Reading antibody substitutions against Methanobrevibacter molybdopterin adenylyltransferase

A helical surface crowded with glutamates and lysines is an awkward thing to bind. Its charged groups are well solvated, acids lie close to bases, and an incoming protein has to compensate for the water it displaces. That was the problem posed by this site on molybdopterin adenylyltransferase from Methanobrevibacter, which also took in a loop near the N terminus. All structures and binding effects described here were inferred by computation, not measured.

Target sequence: MKSKTTIEHQKMSSNDITCGVITLSDSRKSKKVDLSGQYMAEEIEARYTLKSRSLIPDEKEDLINTIETMIDDDIDVILTTGGTGLDSRDITVETVESLFEKKLDGFGEMFRAKSYDEIGAAALLSRATAGIYKKTVIFSMPGSPNAVKTAFNIIIDELPHFVHHVKK

Starting antibody Fv: VH: EVQLVQSGAEVKKPGSSVKVSCKASGGTFRNLRISWVRQAPGQGLEWMGVINIKFQFENYAQKFQGRVTITADESTSTAYMELSSLRSEDTAVYYCARLLRLPGTAVLDYWGQGTLVTVSS VL: NFMLTQPHSVSESPGKTVTISCTRSSGSITSNGVQWYQQRPGSAPTTVIYEDNKRPSGVPDRFSGSIDSSSNSASLTISGLKTEDEADYYCQSFDIDTFSLVFGGGTKLTVL

The two are predicted to dock like this:
Amino acid sequence: MKSKTTIEHQKMSSNDITCGVITLSDSRKSKKVDLSGQYMAEEIEARYTLKSRSLIPDEKEDLINTIETMIDDDIDVILTTGGTGLDSRDITVETVESLFEKKLDGFGEMFRAKSYDEIGAAALLSRATAGIYKKTVIFSMPGSPNAVKTAFNIIIDELPHFVHHVKK
Amino acid sequence: EVQLVQSGAEVKKPGSSVKVSCKASGGTFRNLRISWVRQAPGQGLEWMGVINIKFQFENYAQKFQGRVTITADESTSTAYMELSSLRSEDTAVYYCARLLRLPGTAVLDYWGQGTLVTVSS
Amino acid sequence: NFMLTQPHSVSESPGKTVTISCTRSSGSITSNGVQWYQQRPGSAPTTVIYEDNKRPSGVPDRFSGSIDSSSNSASLTISGLKTEDEADYYCQSFDIDTFSLVFGGGTKLTVL
């Protein structure tokens, strides 16, 4: 009868990028309770290739090691969720920004603007950042499912465009 | 091309459990999402849950939370659905299907042949 | 968490056109793509429409899907009805917040 590969063939074409997902959380002990990481993984796999998904504690060394492993595995885009607040254990923004060769200031600006539409002045507490490290695009966002949805509405369809600019 | 072949019909007593198998061929088993859907006689389709095999992540419909377990065995390329504490209302045809994610949505594009489970005293 | 409501049954004569509706209870029908399945007696369902209006290869072009934002509904339209089109039809969408499939209650199409 009809080949079921026909639906896959009609799927979004020519978007051949690879992604990695990192959830930072001291409290989430398994991927089964990591709703933000699950949302990221599912939305990436609907469009692109998810090559790696990690759940790590809020530790600088773990984050750096995971990023380096993903870069060594030729991942084009790394997306992190969690560890972006103002608590002493929140190390994500400072860690990834220390790695960036070029910062994408517009991502944080757009994220806070969209968050402002949703939660008003509380958006001032929302930290998100993006940049380039070793030809890899890195996006870091807060850990809540709503924050991840907001960030993905900004960037998910544009990821191939960012990768194209970086891979020169 | 993915093909899904399910285990045979079963007759069960109330209070027991049933475990239906779904053997996949074609494609790479690790990359599949397998969903389970049931249909009581003369009734509509009812989604039960899904497993993402690659990342070992399961979602269940609220109605079945606590009674259903979906698992996968990569060594045999077989997914399983186990439903516990069976009642007569659980009499239905149980289907496995490959869930294909699309931007913002999902489709069941390959279906098993169905497994009739009859629960009677 | 939303529901999809379909009429219980529709009927029409061979050669005519029938439309089966699928109304979403909350949130926008445009948010999460609508699939349509055909199920003949004794068989597993098969996909006739996905992503609102796309046909899998081999599905005749007399099957079409559409969205009406104002009524918050999707429709399956079958033109040039044939007796072989007599089946149950289900709409389905995806609740991305819970990663769950939502099915409509199904519509029995009778071709008289």
């Amino acid at each position: 009868m009809k080949s079921k590969t026909t639906i896959e063939h009609q799927k979004m074409s020519s978007n051949d990028i690879t992604c990695g997902v990192i959830t930072l959380s001291d409290s989430r002990k398994s991927k089964k309770v990591d709703l933000s990481g699950q949302y990221m993984a599912e939305e990436i796999e609907a469009r692109y290739t998810l090559k790696s998904r990690s759940l790590i504690p809020d530790e600088k060394e773990d984050l750096i090691n995971t990023i380096e492993t993903m870069i060594d595995d030729d991942i084009d885009v790394i997306l992190t969720t969690g560890g972006t607040g103002l608590d002493s254990r929140d190390i994500t923004v400072e860690t990834v920004e220390s790695l960036f060769e070029k910062k994408l200031d517009g991502f944080g600006e757009m994220f806070r603007a969209k968050s402002y539409d949703e939660i008003g002045a509380a958006a001032l507490l929302s930290r998100a950042t993006a940049g380039i490290y070793k030809k890899t695009v890195i996006f870091s966002m807060p850990g809540s499912p709503n924050a991840v949805k907001t960030a993905f509405n900004i960037i998910i369809d544009e990821l191939p465009h960012f990768v194209h600019h970086v891979k020169k | 091309e993915v093909q899904l072949v399910q285990s045979g019909a079963e007759v069960k007593k109330p209070g027991s459990s049933v475990k239906v198998s779904c053997k996949a061929s074609g494609g790479t088993f690790r990359n599949l999402r397998i969903s389970w859907v049931r249909q009581a006689p003369g009734q509509g389709l009812e989604w039960m849950g899904v497993i993402n095999i690659k990342f070992q992540f399961e979602n269940y419909a609220q109605k079945f939370q606590g009674r259903v377990t979906i698992t996968a065995d990569e060594s045999t390329s077989t997914a399983y659905m186990e439903l516990s504490s069976l009642r007569s209302e659980d009499t239905a045809v149980y289907y496995c299907a490959r869930l294909l994610r699309l931007p913002g949505t999902a489709v069941l594009d390959y279906w098993g042949q169905g497994t009739l489970v009859t629960v009677s005293s | 968490n939303f529901m999809l409501t379909q009429p219980h049954s529709v009927s029409e004569s061979p050669g005519k056109t029938v439309t089966i509706s699928c109304t979403r209870s909350s949130g926008s029908i445009t948010s999460n793509g609508v699939q349509w399945y055909q199920q003949r007696p004794g068989s597993a369902p098969t996909t006739v429409i996905y992503e609102d209006n796309k046909r899998p290869s081999g599905v005749p072009d007399r099957f079409s899907g559409s969205i009406d934002s104002s009524s918050n509904s999707a429709s399956l339209t079958i033109s040039g009805l044939k007796t072989e089109d007599e089946a149950d039809y289900y709409c389905q969408s995806f609740d991305i917040d819970t990663f769950s499939l939502v099915f409509g209650g199904g519509t029995k199409l009778t071709v008289l």

H: and L: mark the antibody's heavy and light chains, and residues without a prefix belong to the target. Numbering is sequential along each chain and follows no antibody scheme. Each variant was made from, and compared with, the best design so far, called the reference.

1. The first substitution was P to V at position L:56, in CDR-L2, where the proline rested against I7 in the target's N-terminal loop. Predicted binding was about the same, and the starting design remained the reference. Valine also lay against I7, while H:V107 gained contact with that residue and the L:S57 backbone hydrogen-bonded to Q10. Either small nonpolar side chain apparently served here.

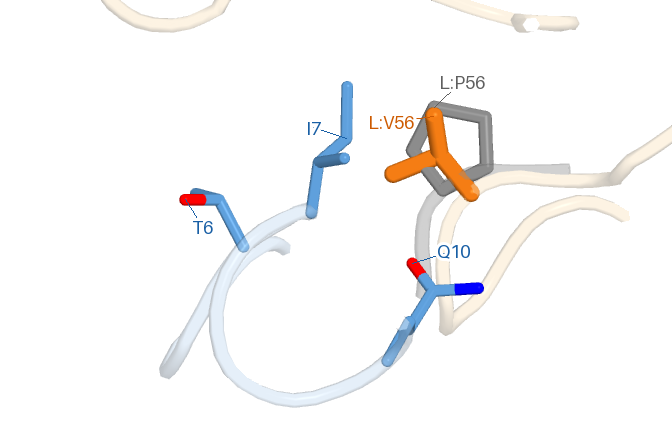
P to V at position L:56 near T6, I7 and Q10, with the old side chain gray, the new one orange and target residues blue. Only one of the repeated predictions is pictured each time, with dashes for its possible hydrogen bonds; the discussion ignores those that don't recur across predictions.

2. Next door, R to K at position L:55 replaced an arginine that had no persistent contact with the target. The predicted effect was neutral, so arginine stayed. Lysine only grazed Q10, and exchanging one positive residue for another at the margin of the interface probably altered little.

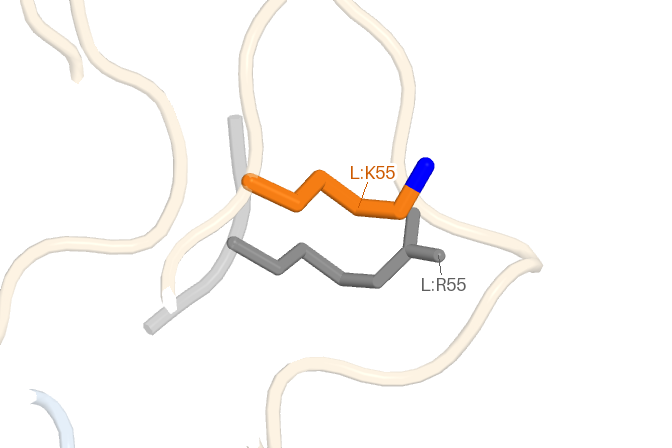
R to K at position L:55, with no target residue near enough to be drawn.

3. In CDR-H2, F to H at position H:57 changed a ring that packed against Q38. Predicted binding was far weaker, and the variant was dropped. It could not be placed on the target with confidence, so its contacts offered no explanation. One possibility is that the smaller, more polar imidazole was a poor stand-in for a hydrophobic phenyl ring.

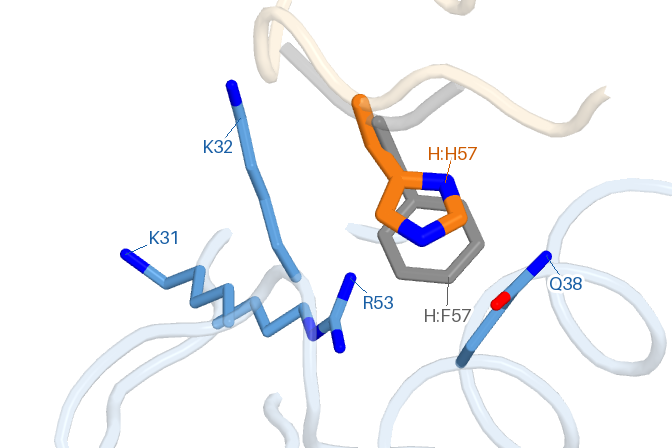
F to H at position H:57, overlaid on the reference pose beside K31, K32, Q38 and R53.

4. Y to F at position H:110 removed the hydroxyl from a CDR-H3 tyrosine that leaned on K4 and hydrogen-bonded to the T5 backbone. The modelled interaction was essentially unchanged, and the reference stood. Phenylalanine kept the K4 contact without the hydrogen bond, suggesting that this bond was worth little more than one to water.

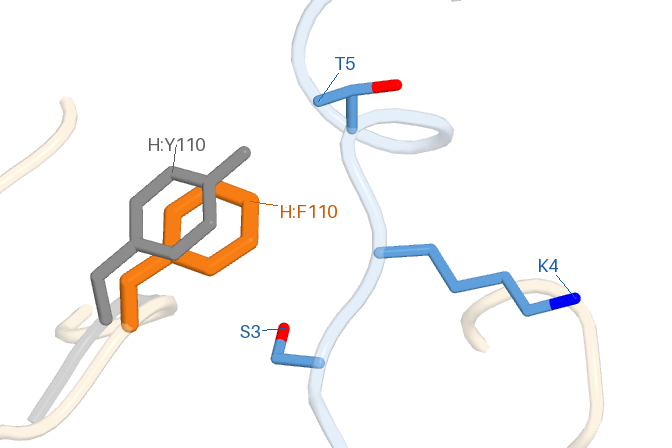
Y to F at position H:110, shown with S3, K4 and T5.

5. Y to N at position H:110 put a short amide in place of the same tyrosine, the partner of K4 and T5. Predicted binding again hardly moved, and tyrosine was retained. Asparagine made no lasting contact with the target, so even the ring's packing on K4 seemed dispensable.

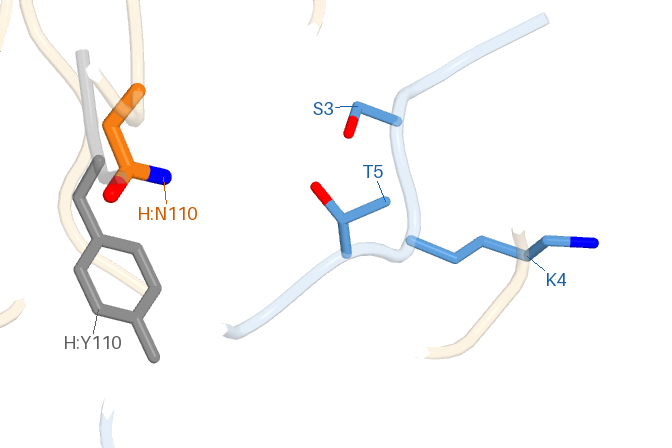
Y to N at position H:110, shown with S3, K4 and T5.

6. In CDR-L3, I to F at position L:96 enlarged a side chain that sat against Y39 and E43. The substitution was predicted to destabilize the complex and was not kept. No reliable pose emerged, leaving the cause uncertain, although a long, rigid ring may not have fitted where the branched isoleucine did.

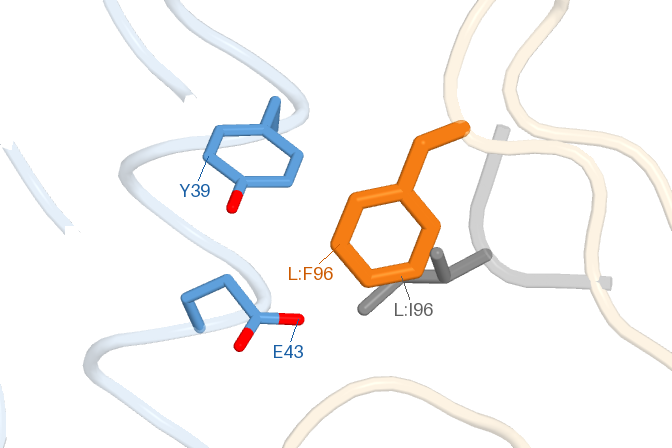
I to F at position L:96, beside Y39 and E43.

7. Q to E at position H:56 added a negative charge to CDR-H2, where the glutamine had only brushed K32. The predicted effect was positive, and this variant became the reference. The pose shifted, and H:E56 hydrogen-bonded to K32 through its own backbone. H:F55 gained packing on A41, H:F57 on L35 and H:R33 on E42. Hydrogen bonds from H:K54 to the L50 backbone and from H:N59 to Q38 disappeared, as did the contact of L:I96 with E43. An acid plausibly suited the neighborhood of K31 and K32, but it formed no salt bridge, so the benefit may have come partly from the repacking.

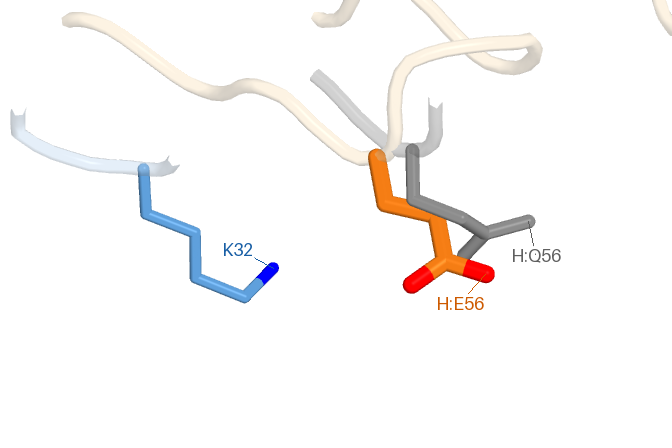
Q to E at position H:56, beside K32.

8. F to W at position H:57 expanded the ring that now lay across K32, L35 and Q38. Predicted binding was comparable, and phenylalanine stayed. In a shifted pose, tryptophan packed only on Q38. Elsewhere, gains included a salt bridge from H:R98 to E8, while CDR-L2 lost contacts with T6. A larger hydrophobic aromatic seemed acceptable, with gains and losses roughly cancelling.

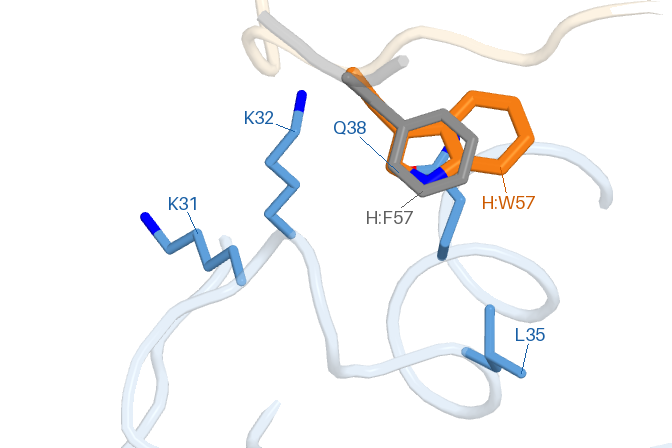
F to W at position H:57, among K31, K32, L35 and Q38.

9. In CDR-L1, N to D at position L:32 converted an amide that scarcely reached K149 into a carboxylate of similar size. The modelled interaction got stronger, and the substitution was carried forward alongside H:E56. Aspartate formed a salt bridge with K149. L:D97 also gained a hydrogen bond to N146 and H:P103 met A46, while L:T47 lost touch with I7. The likely explanation was that an already well-placed side chain now carried the charge to complement the lysine.

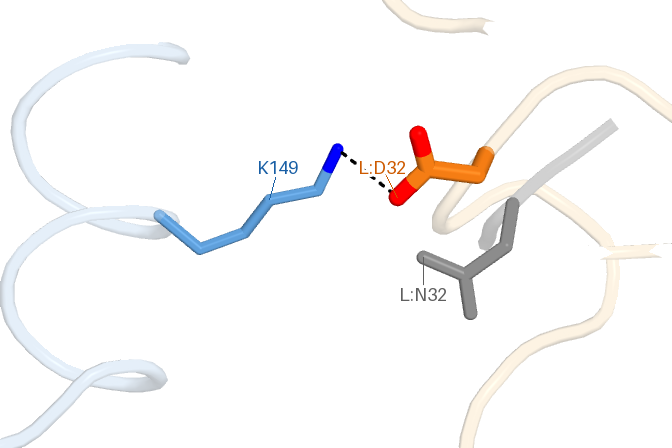
N to D at position L:32, beside K149.

10. F to Y at position L:99 added a hydroxyl to a CDR-L3 ring nestled among L35, Q38, Y39 and E42. The predicted effect was negative, so the reference was unchanged. Tyrosine hydrogen-bonded to E42 but no longer packed on Y39, and CDR-H3 lost contacts with E42, E43 and A46. Accommodating the hydroxyl probably cost more in fit than the new bond returned.

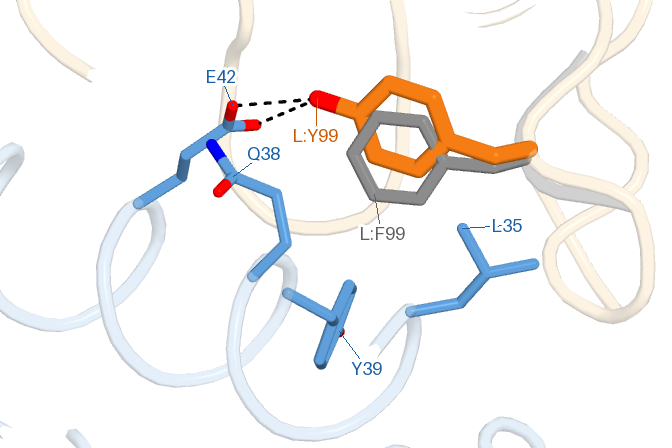
F to Y at position L:99, among L35, Q38, Y39 and E42.

11. A to K at position H:106 placed a long, positive side chain in CDR-H3, where alanine had made no consistent target contact. This was predicted to stabilize the complex, and the variant became the reference. Lysine formed a salt bridge with E43, while H:R101 gave up its bridges to E42 and E43 and its packing on E42, pairing with E45 in the new model. The cluster of glutamates apparently had room for another positive partner, even with the existing pairs rearranged.

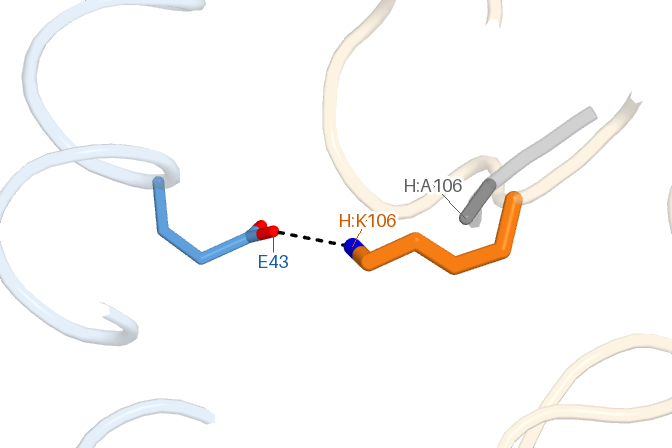
A to K at position H:106, beside E43.

12. In CDR-H1, R to N at position H:33 replaced an arginine that was salt-bridged to E42. Predicted binding was weaker, and arginine was kept. Asparagine made only glancing contact with E42. H:K106 and H:R101 both picked up contacts with that glutamate, but these seemingly could not make up for the arginine's reach and charge.

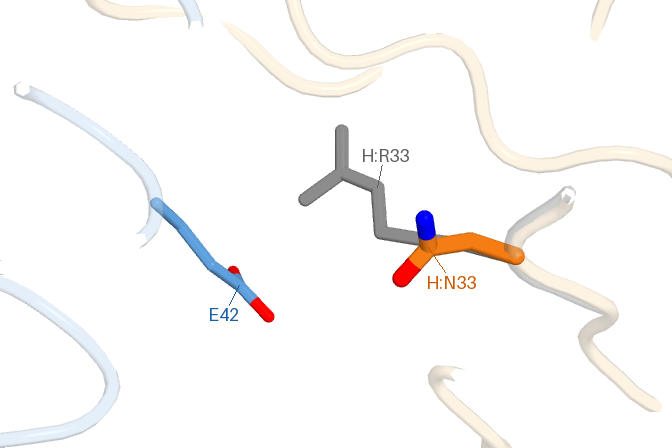
R to N at position H:33, beside E42.

13. F to E at position H:57 exchanged the ring covering K32, L35 and Q38 for an acid. The modelled interaction got much weaker, and the variant was set aside. Glutamate found a salt bridge with R53, but neighboring CDR-H2 contacts were lost: H:N52 with E42, H:K54 with E45 and H:F55 with A41. A new ion pair was apparently no replacement for a ring that helped seat the loop.

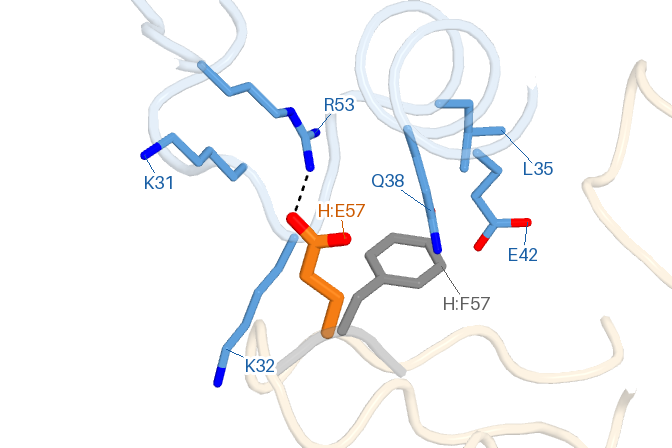
F to E at position H:57, with K31, K32, L35, Q38, E42 and R53.

14. F to N at position H:57 put a small, neutral amide where the ring met K32, L35 and Q38. The predicted effect was strongly negative, and phenylalanine remained. Asparagine merely skimmed K32 and Q38, and both H:N52 and H:F55 lost contact with E42, although H:N59 regained its bond to Q38. Since histidine, glutamate and asparagine all fared badly while tryptophan was tolerated, the likely requirement was a large hydrophobic face.

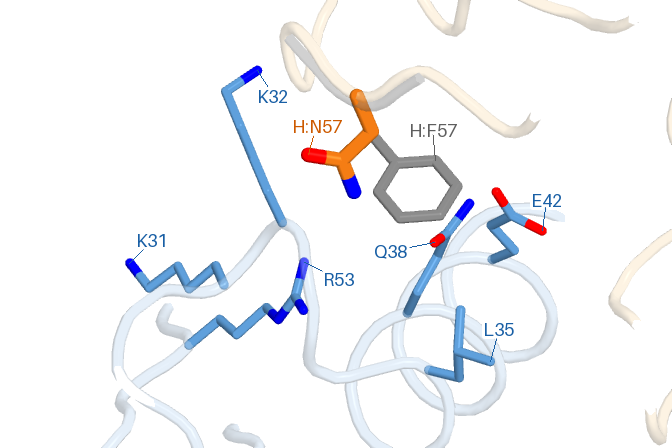
F to N at position H:57, with K31, K32, L35, Q38, E42 and R53.

15. K to I at position H:106 swapped the lysine paired with E43 for a branched hydrocarbon. Predicted binding weakened, so lysine stayed. Isoleucine found no stable partner, and the H:G104 backbone lost its hydrogen bond to E43, even as H:R101 recovered its bridge to that residue. Together with the alanine comparison, this suggested that charge and reach mattered here more than bulk.

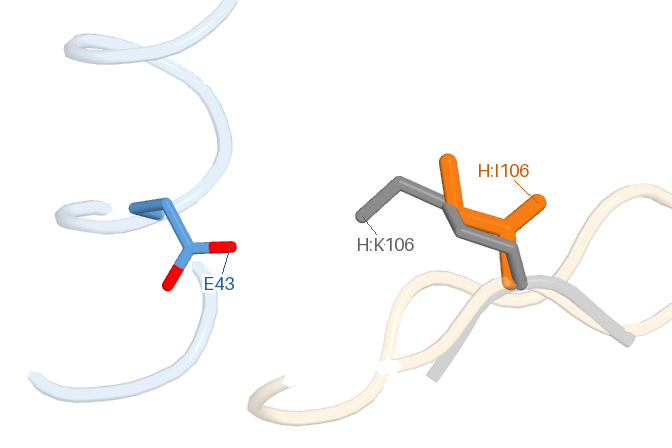
K to I at position H:106, beside E43.

16. F to Q at position L:99 introduced a flexible, polar side chain in place of the ring contacting L35, Q38, Y39 and E42. It was predicted to destabilize the complex greatly and was discarded. Glutamine packed only against L35 and Y39. The pose moved, separating H:F55 from A41 and E42 and breaking the H:E56 backbone bond to K32. With tyrosine also disfavored, this spot seemed to prefer a wholly nonpolar ring.

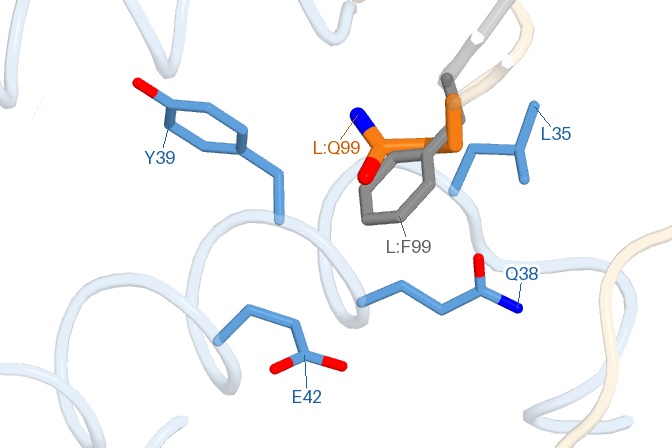
F to Q at position L:99, among L35, Q38, Y39 and E42.

17. F to N at position H:55 replaced a CDR-H2 ring that spanned A41, E42, E45 and L50. Predicted binding was much weaker, and the reference held. Asparagine had only marginal contact with Q38 and R53, while the H:N52 hydrogen bond to E42 and the H:K54 bridge to E45 vanished. New salt bridges from H:E56 to K32 and from H:K106 to E42 did not compensate. The ring had probably anchored the loop on the nonpolar patch formed by A41 and L50.

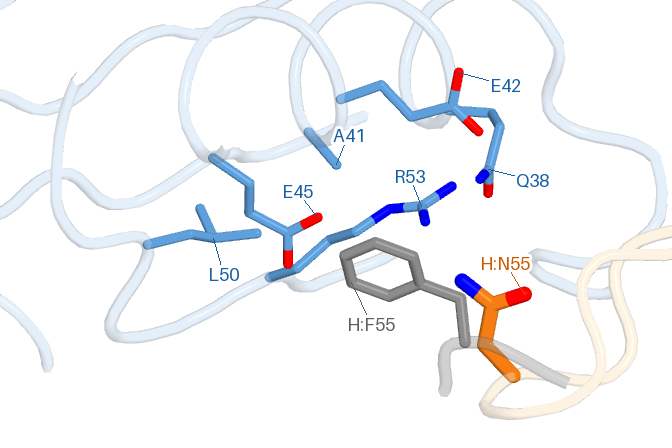
F to N at position H:55, with Q38, A41, E42, E45, L50 and R53.

The best design overall was variant 11, which combined Q to E at position H:56, N to D at position L:32 and A to K at position H:106. Its predicted binding was far stronger than that of the starting design, and its interface was modelled with confidence.

Final antibody Fv: VH: EVQLVQSGAEVKKPGSSVKVSCKASGGTFRNLRISWVRQAPGQGLEWMGVINIKFEFENYAQKFQGRVTITADESTSTAYMELSSLRSEDTAVYYCARLLRLPGTKVLDYWGQGTLVTVSS VL: NFMLTQPHSVSESPGKTVTISCTRSSGSITSDGVQWYQQRPGSAPTTVIYEDNKRPSGVPDRFSGSIDSSSNSASLTISGLKTEDEADYYCQSFDIDTFSLVFGGGTKLTVL

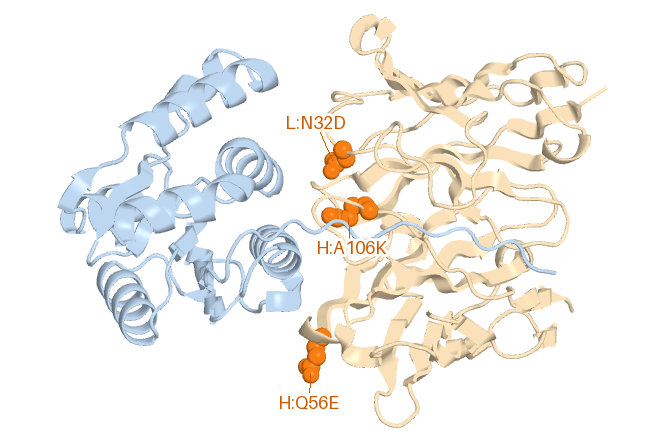
The whole final complex, with the target pale blue, the antibody pale orange and side chains that differ from the start as orange spheres.

For this target, the predictions favored hydrophobic rings laid along the helix running from L35 to E45, despite its many charges. H:F55, H:F57 and L:F99 carried that packing, and the largest predicted losses all came from giving them polar replacements. Tryptophan was tolerated at H:57, whereas even an added hydroxyl was disfavored at L:99. Nearby, L:96 did better with isoleucine than with phenylalanine.

Around those rings, the predictions favored charges matched to the local surface: long, positive side chains at H:33 and H:106 facing E42 and E43, and acids at L:32 and H:56 near K149 and K32. The substitutions tried at L:55, L:56 and H:110, toward the target's N-terminal loop, made little difference. The changes to avoid were removing the positive partners of the glutamate cluster and trading aromatic packing for a new hydrogen bond or salt bridge.